The target is a DUF7739 domain-containing protein from Streptomyces, and the sequence used here may be just one domain of it. The site is mostly helical, with a little strand and loop at its edge, and the binder is a nanobody (VHH).

Target sequence: MSSWSISHGTSEGGRLHCAYGSTAVLARHLAHVLSAADWRSIKWVFDRPRGAPFAVADTAASRIADVLYRACGHELMPEVWAVMAYDLAVTADRAAGSREPWTWT

Starting nanobody: QVQLQESGGGLVQAGGSLRLSCAASGSTFSDYNYGWYRQAPGKEREFVAAISSGGITIYADSVKGRFTISRDNAKNTVYLQMNSLKPEDTAVYYCAVGVFISSGGTYWGQGTQVTVSS

The two are predicted to dock like this:
């Protein structure tokens, strides 16, 4: 397996596919543009072992989405990574709105 | 499910301005993220701008500083204000909802033509 499949719970439509290498690069850009506190609050998601599925509670997903949205609007965030952060935030936001777990599998 | 209707397209001279509107109908407009995309003849559809339910915006580099996306939850409407228009902005502009920018939208409007003359 070379990628994460990310959704807002049990929905089969709208899954986001992110290569493991791409999430690693995104994490470096997030660390660069976010405040130390904001990065610390979401870093644990990007530290998860490749190929080891996990779930994030809907309330935590809501907070992570807010942080990702802030990062994607940062002036120093390159477009390709801003787009990826935004798409990722959308999945977390949808999970929170549906009151379902945000899942990486 | 959301239905989308774009309007406000037309012919405008280079350097001019145009405001596109996207009227959304459906049960929970304020809960959705919206985007604008465009497609020129012979080209793939490309991302222009997006706005989250909380008002967070993102722009393609080619339009940053010239275009502004906004939403009015009371009117269930998304807008694209286009300033300093260039001939290369000529395209059909589409509103979309429930989209991943990287993979395109789930639901799209019919599109509105924008033509920028020199």
């Amino acid at each position: 397996m070379s990628s994460w499949s990310i959704s807002h719970g049990t929905s089969e439509g709208g899954r986001l596919h992110c290569a493991y290498g791409s999430t690693a690069v995104l994490a470096r850009h997030l660390a660069h543009v976010l405040s130390a506190a904001d990065w610390r609050s979401i870093k644990w998601v990007f530290d998860r072992p490749r190929g080891a599925p996990f779930a994030v509670a809907d309330t935590a997903a809501s907070r992570i989405a807010d942080v990702l949205y802030r990062a994607c609007g940062h002036e120093l965030m390159p477009e390709v990574w801003a787009v990826m952060a935004y798409d990722l935030a959308v999945t977390a936001d949808r999970a929170a709105g549906s009151r379902e777990p945000w899942t990486w599998t | 499910q959301v239905q989308l209707q774009e309007s406000g397209g037309g012919l405008v001279q280079a350097g001019g301005s145009l405001r596109l509107s996207c009227a959304a109908s459906g049960s929970t407009f304020s809960d959705y993220n919206y985007g604008w995309y465009r497609q020129a003849p012979g080209k793939e559809r490309e991302f222009v701008a997006a706005i989250s339910s909380g008002g967070i915006t993102i722009y393609a580099d080619s339009v940053k500083g010239r275009f502004t996306i906004s939403r009015d939850n009371a009117k269930n409407t998304v807008y694209l204000q286009m300033n300093s228009l260039k001939p290369e902005d000529t395209a059909v502009y589409y509103c979309a909802v429930g989209v991943f920018i990287s993979s395109g939208g789930t639901y799209w409007g019919q599109g509105t033509q924008v033509t920028v003359s020199s």

Residues are numbered sequentially along each chain, with no antibody numbering scheme. Every structure and effect described here comes from prediction, and binding was never measured. Each round makes its swaps on the best design so far, called the parent, and is compared with it.

At the start, the nanobody's CDR2 lies over target Y69, A82, V83 and Y86, while CDR3 covers the area around target D87, V90 and T91. Framework residues F47 and D61 reach target V83 and E79, respectively.

Round 1 tries S52L+F100L, in CDR2 and CDR3, and the pair is predicted to diminish binding. S52 rests against target Y69 and Y86 and has a backbone hydrogen bond with Y86, whereas leucine keeps only a nonpolar contact with Y86. At position 100, the phenylalanine spans target L16, D87, V90 and T91, but the smaller leucine reaches just D87 and V90. Binder I58 also shifts from target A82 and V83 toward C72. Either swap could be responsible, and neither is kept.

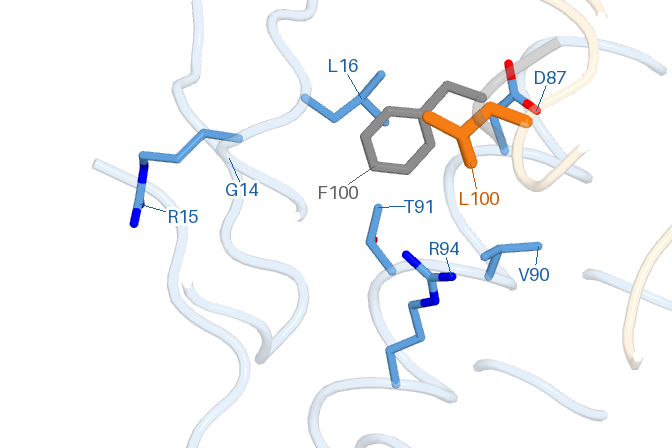
F100L near target L16, D87, V90 and T91, with the old side chain in gray, the new one in orange and target residues in blue. Each close-up shows one of several predicted models, with close polar atoms joined by dashes; the discussion ignores those that don't recur across predictions.

Round 2 is I58A, in CDR2, which is predicted to diminish binding sharply. The isoleucine lies across target A82, V83 and Y86, a hydrophobic patch that a lone methyl group would struggle to cover. The variant cannot be placed on the target with confidence, so there are no new contacts to read, but the result suggests that nonpolar bulk matters here. I58 stays.

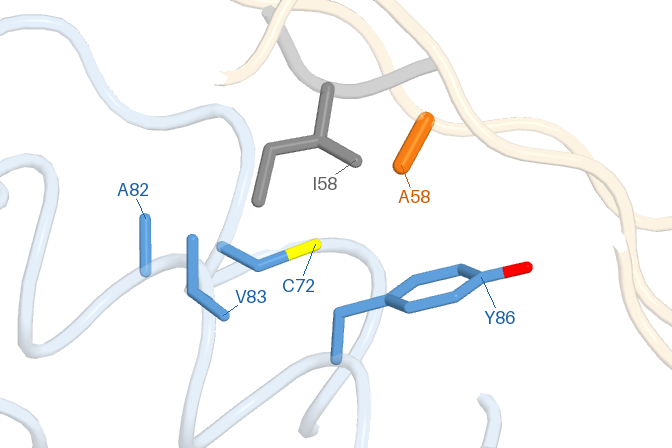
I58A with target C72, A82, V83 and Y86.

In round 3, the CDR2 swap A50T is predicted to diminish binding. Alanine only grazes target Y86, while threonine presses against it, and binder N33 picks up a hydrogen bond to the same tyrosine. However, binder F47 loses target V83 and binder F100 loses target L16. The branched side chain may be nudging the interface out of place, so the parent is unchanged.

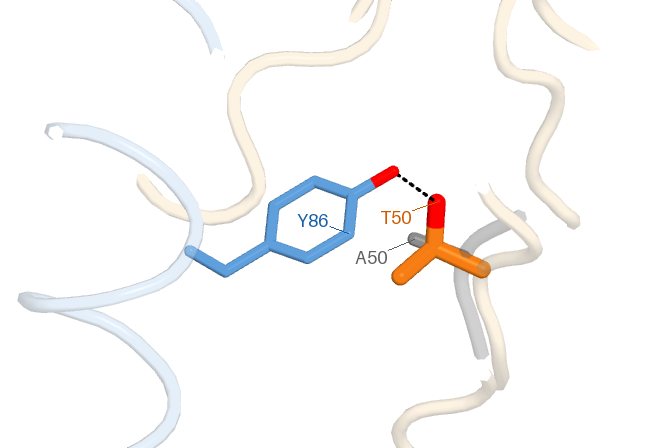
A50T beside target Y86.

Round 4 tests I101T in CDR3, and the prediction is greatly diminished binding. I101 nestles against target V83 and Y86 and has a backbone hydrogen bond with target D87. Threonine is branched in the same way but is smaller and polar, probably a poor match for those hydrophobic neighbors. No reliable binding arrangement emerges for this variant, and the isoleucine is retained.

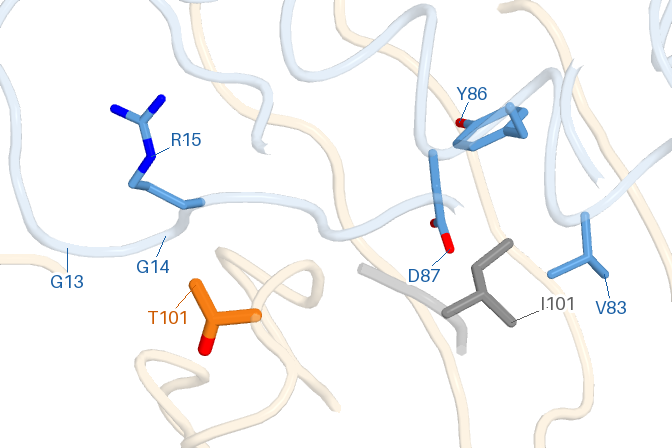
I101T near target V83, Y86 and D87, with the variant laid onto the earlier design's pose.

Round 5 brings G54R, in CDR2, which is predicted to boost binding. The glycine has no steady contact with the target. Arginine forms salt bridges with target D66 and D93 and also lies along D93. A long, positively charged side chain suits these acidic residues, and it appears to extend the interface without costing anything elsewhere. The G54R design becomes the parent.

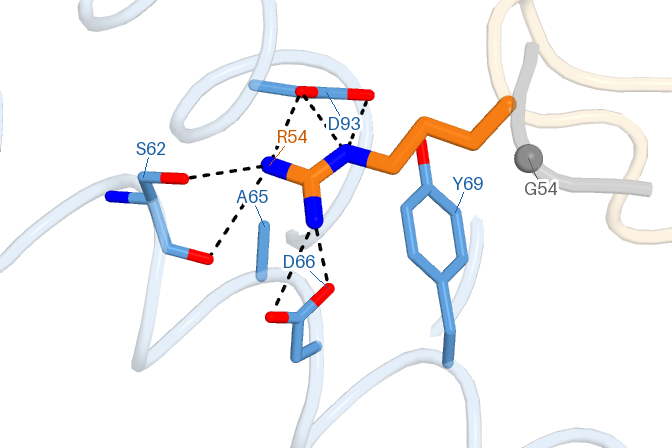
G54R with target D66 and D93 and nearby A65 and Y69.

With G98Y in round 6, predicted binding is essentially unchanged. This CDR3 glycine makes no consistent target contact, whereas tyrosine leans on target Y86 and hydrogen bonds to it. Binder I56 also gains a side-chain contact and a backbone hydrogen bond with Y86, while binder S52 stops resting against it. The contacts don't explain why these additions bring no net benefit, and the swap is left behind.

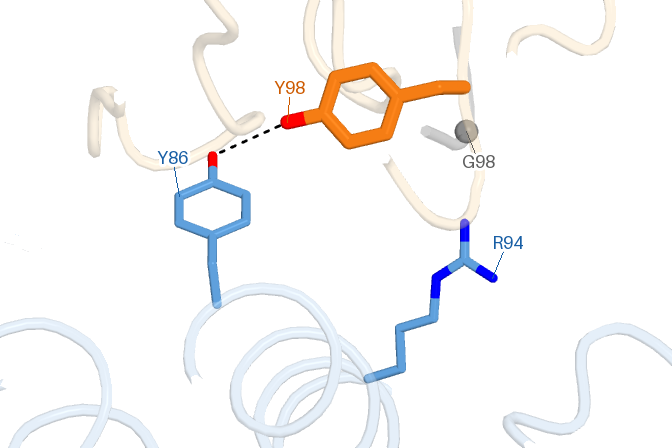
G98Y with target Y86 and R94.

Round 7, F100Y, is predicted to boost binding. In the current parent, the phenylalanine touches target H8, D87, V90 and T91. Tyrosine holds on to D87, V90 and T91, trades H8 for G14 and L16, and hydrogen bonds to the backbone of target G14. The likely advantage is that the ring keeps its broad footprint while the hydroxyl ties it to the target's loop. Binder I56 and S52 rearrange around target Y86 just as in round 6, so that shift alone is unlikely to account for the gain. F100Y joins G54R in the parent.

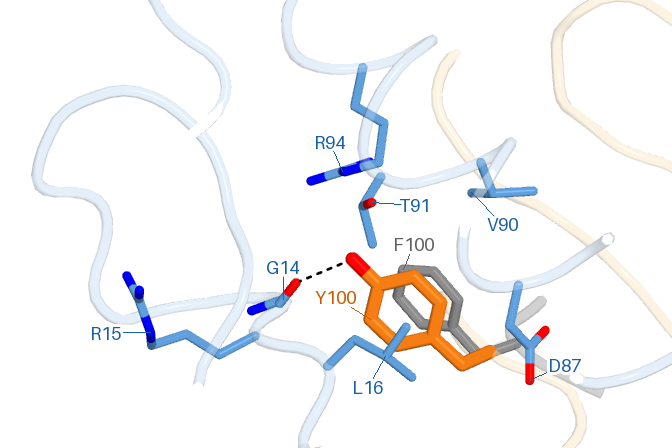
F100Y among target G14, L16, D87, V90 and T91.

Round 8 combines Y32N+I58L, in CDR1 and CDR2, and together they are predicted to boost binding. Position 32 has no stable target contact as either tyrosine or asparagine. L58 covers target A82, V83 and Y86 as isoleucine does and reaches C72 as well, while binder A50 settles against Y86. A better fit to the hydrophobic patch is plausible, but neither swap is tested alone, and an indirect effect of N32 can't be excluded. Both are carried forward.

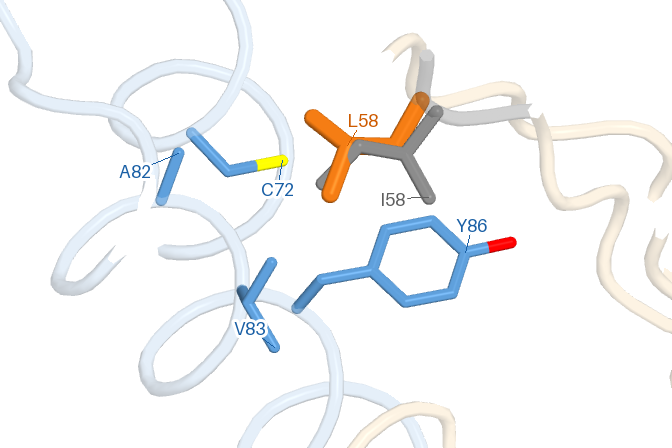
I58L with target C72, A82, V83 and Y86.

For round 9 the swap is I51V, in CDR2, and it makes little difference to predicted binding. Both residues merely brush target Y86, so trimming a carbon probably takes nothing useful from the interface. The parent keeps I51.

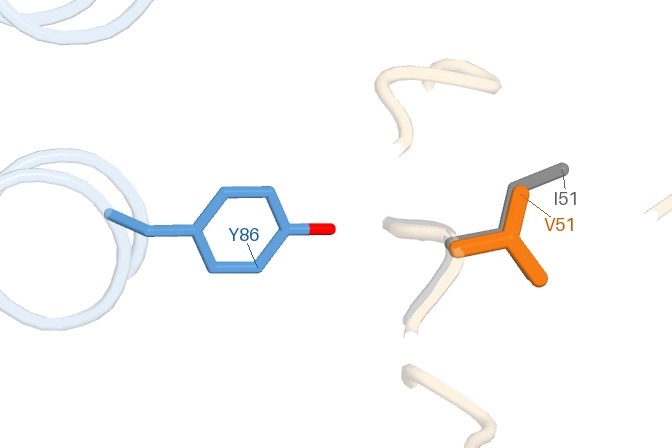
I51V near target Y86.

Round 10 tries S52H, which is predicted to diminish binding severely. Histidine preserves the serine's backbone hydrogen bond with target Y86, adds hydrogen bonds to target Y69 and D93, and sits against Y69. Around it, though, binder R54 no longer lies along D93, I56 loses its side-chain contact with Y86, and Y100 pulls away from target G14. The ring seems to make its own contacts at its neighbors' expense, so the serine stays.

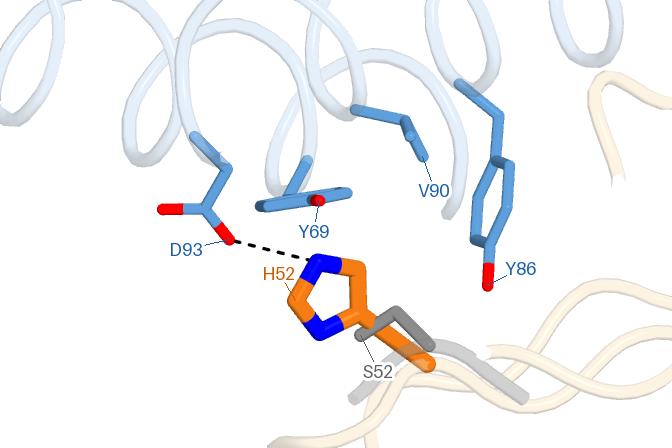
S52H among target Y69, Y86, V90 and D93.

Round 11 pairs R54Y+V99H, in CDR2 and CDR3, and predicted binding is diminished. Tyrosine still touches target D93 but, being uncharged, gives up the salt bridges with D66 and D93. V99 rests against target R94, which histidine hardly reaches. Losing the charge is a reasonable suspect, although the two effects can't be separated. Both swaps are dropped.

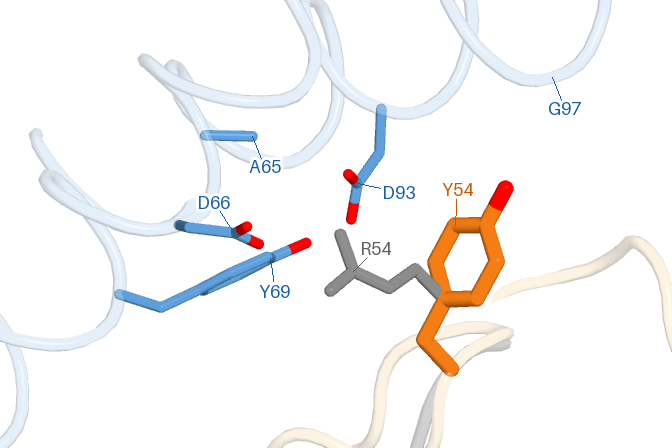
R54Y with target D66, Y69 and D93.

Round 12 takes S52L on its own, and it is predicted to diminish binding heavily. Leucine replaces the backbone hydrogen bond to target Y86 with a nonpolar contact. Binder I56 loses both its hydrogen bond and its side-chain contact with Y86, and binder R54 stops lying along target D93 and touches Y69 instead. Since histidine keeps the hydrogen bond at position 52 and also fares poorly, crowding looks like the shared problem. S52L may have contributed to the round 1 result too, though the parent was different then. It is not adopted.

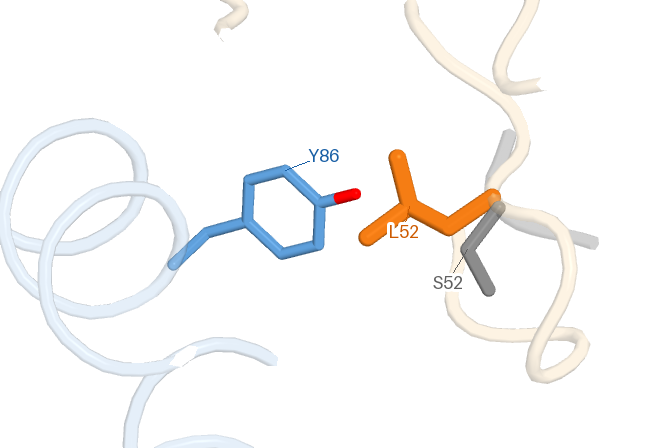
S52L beside target Y86, with the old binder laid onto the new pose.

In round 13, V99T leaves predicted binding about where it is. Threonine has nearly the shape of valine and rests against target R94 in the same way. This CDR3 position evidently tolerates a hydroxyl, in contrast to position 101, but with nothing gained the parent keeps V99.

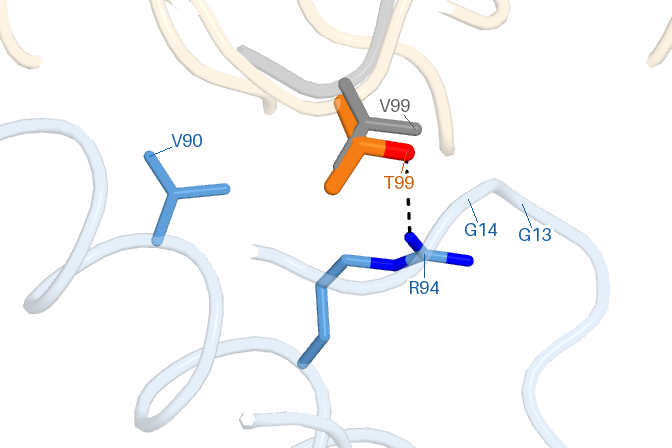
V99T near target V90 and R94.

Round 14 is A50L, and a large drop in binding is predicted. Alanine already meets target Y86 in this parent, and leucine does the same, with binder F47 newly touching target E79. These contacts don't account for a loss of that size. Taken with A50T, the result suggests there is little room for more than a methyl group here, and A50 remains.

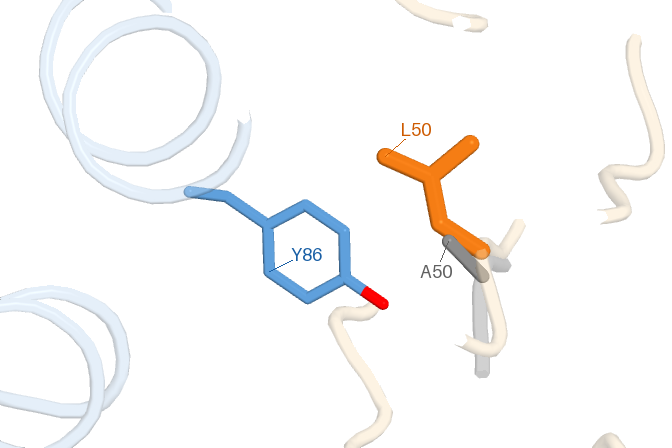
A50L beside target Y86.

Round 15 tests S52R, which is predicted to diminish binding. Arginine loses the backbone hydrogen bond with target Y86, touches target V90 and forms a salt bridge with D93, but it also comes close to the like charge of target R94. Binder D31 gains a salt bridge with R94, and binder N33 engages Y86. Meanwhile, binder A50 and I56 lose their side-chain contacts with Y86, and R54 no longer lies along D93. The new contacts may explain why the penalty is milder than with histidine or leucine, yet the same neighbors, R54 and I56, are disturbed. S52 is kept.

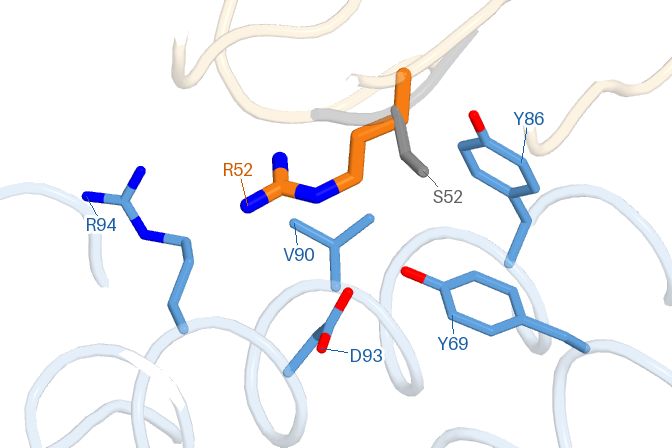
S52R among target Y86, V90, D93 and R94.

Round 16, R54K, has no appreciable effect on predicted binding. Lysine lies along target D93 and keeps that salt bridge, but lacks the one with target D66. This suggests that a positive charge reaching D93 supplies most of the benefit at position 54. The parent stays with arginine.

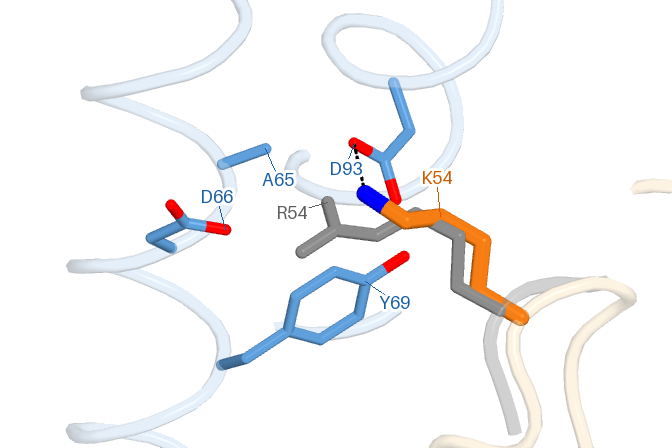
R54K with target D66, Y69 and D93.

Round 17 makes R54N+S102K, in CDR2 and CDR3, and the combination is predicted to diminish binding. Asparagine offers a neutral hydrogen bond to target D93 in place of the salt bridges. S102 hydrogen bonds to target D87 through both its backbone and its side chain, while lysine retains only the backbone bond and forms no salt bridge, despite its charge. Each swap removes a polar interaction, so either or both may be to blame, and neither is kept.

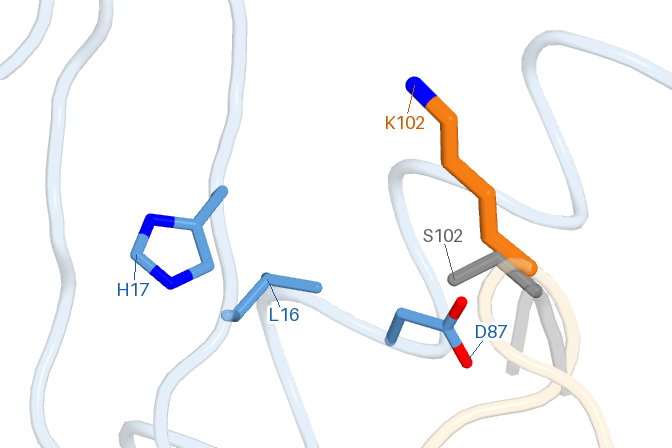
S102K near target L16, H17 and D87.

The best design overall is the one from round 8, carrying Y32N+G54R+I58L+F100Y. It is predicted to bind far better than the starting nanobody, and its interface is modelled with confidence.

Final nanobody: QVQLQESGGGLVQAGGSLRLSCAASGSTFSDNNYGWYRQAPGKEREFVAAISSRGITLYADSVKGRFTISRDNAKNTVYLQMNSLKPEDTAVYYCAVGVYISSGGTYWGQGTQVTVSS

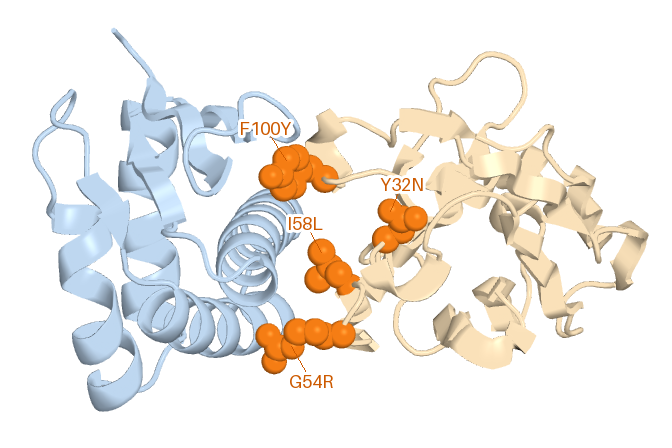
The whole final complex, with the target in pale blue, the binder in pale orange and the side chains that differ from the start as orange spheres.

For this target, the predictions favor a hydrophobic core built around its V83 and Y86. That means a sizeable aliphatic side chain at binder position 58, where leucine also reaches target C72, and isoleucine at 101, with binder I56 and F47 alongside. At the edges, they favor tyrosine at 100, lying over target D87, V90 and T91 and hydrogen bonding to the G14 backbone, and arginine or lysine at 54, paired with target D93. Serine at 102 supplies hydrogen bonds to target D87 and is worth keeping, although its swap is never tested alone.

Binder positions 50 and 52, tucked beside target Y86, do best in the predictions as alanine and serine, while 51 and 99 accept conservative swaps. The things to avoid are enlarging 50 or 52, shrinking 58, putting a smaller polar residue at 101 and, probably, removing the charge at 54. Extra contacts with target Y86 are no guarantee of better predicted binding, especially when they come at the cost of contacts the neighboring residues already make.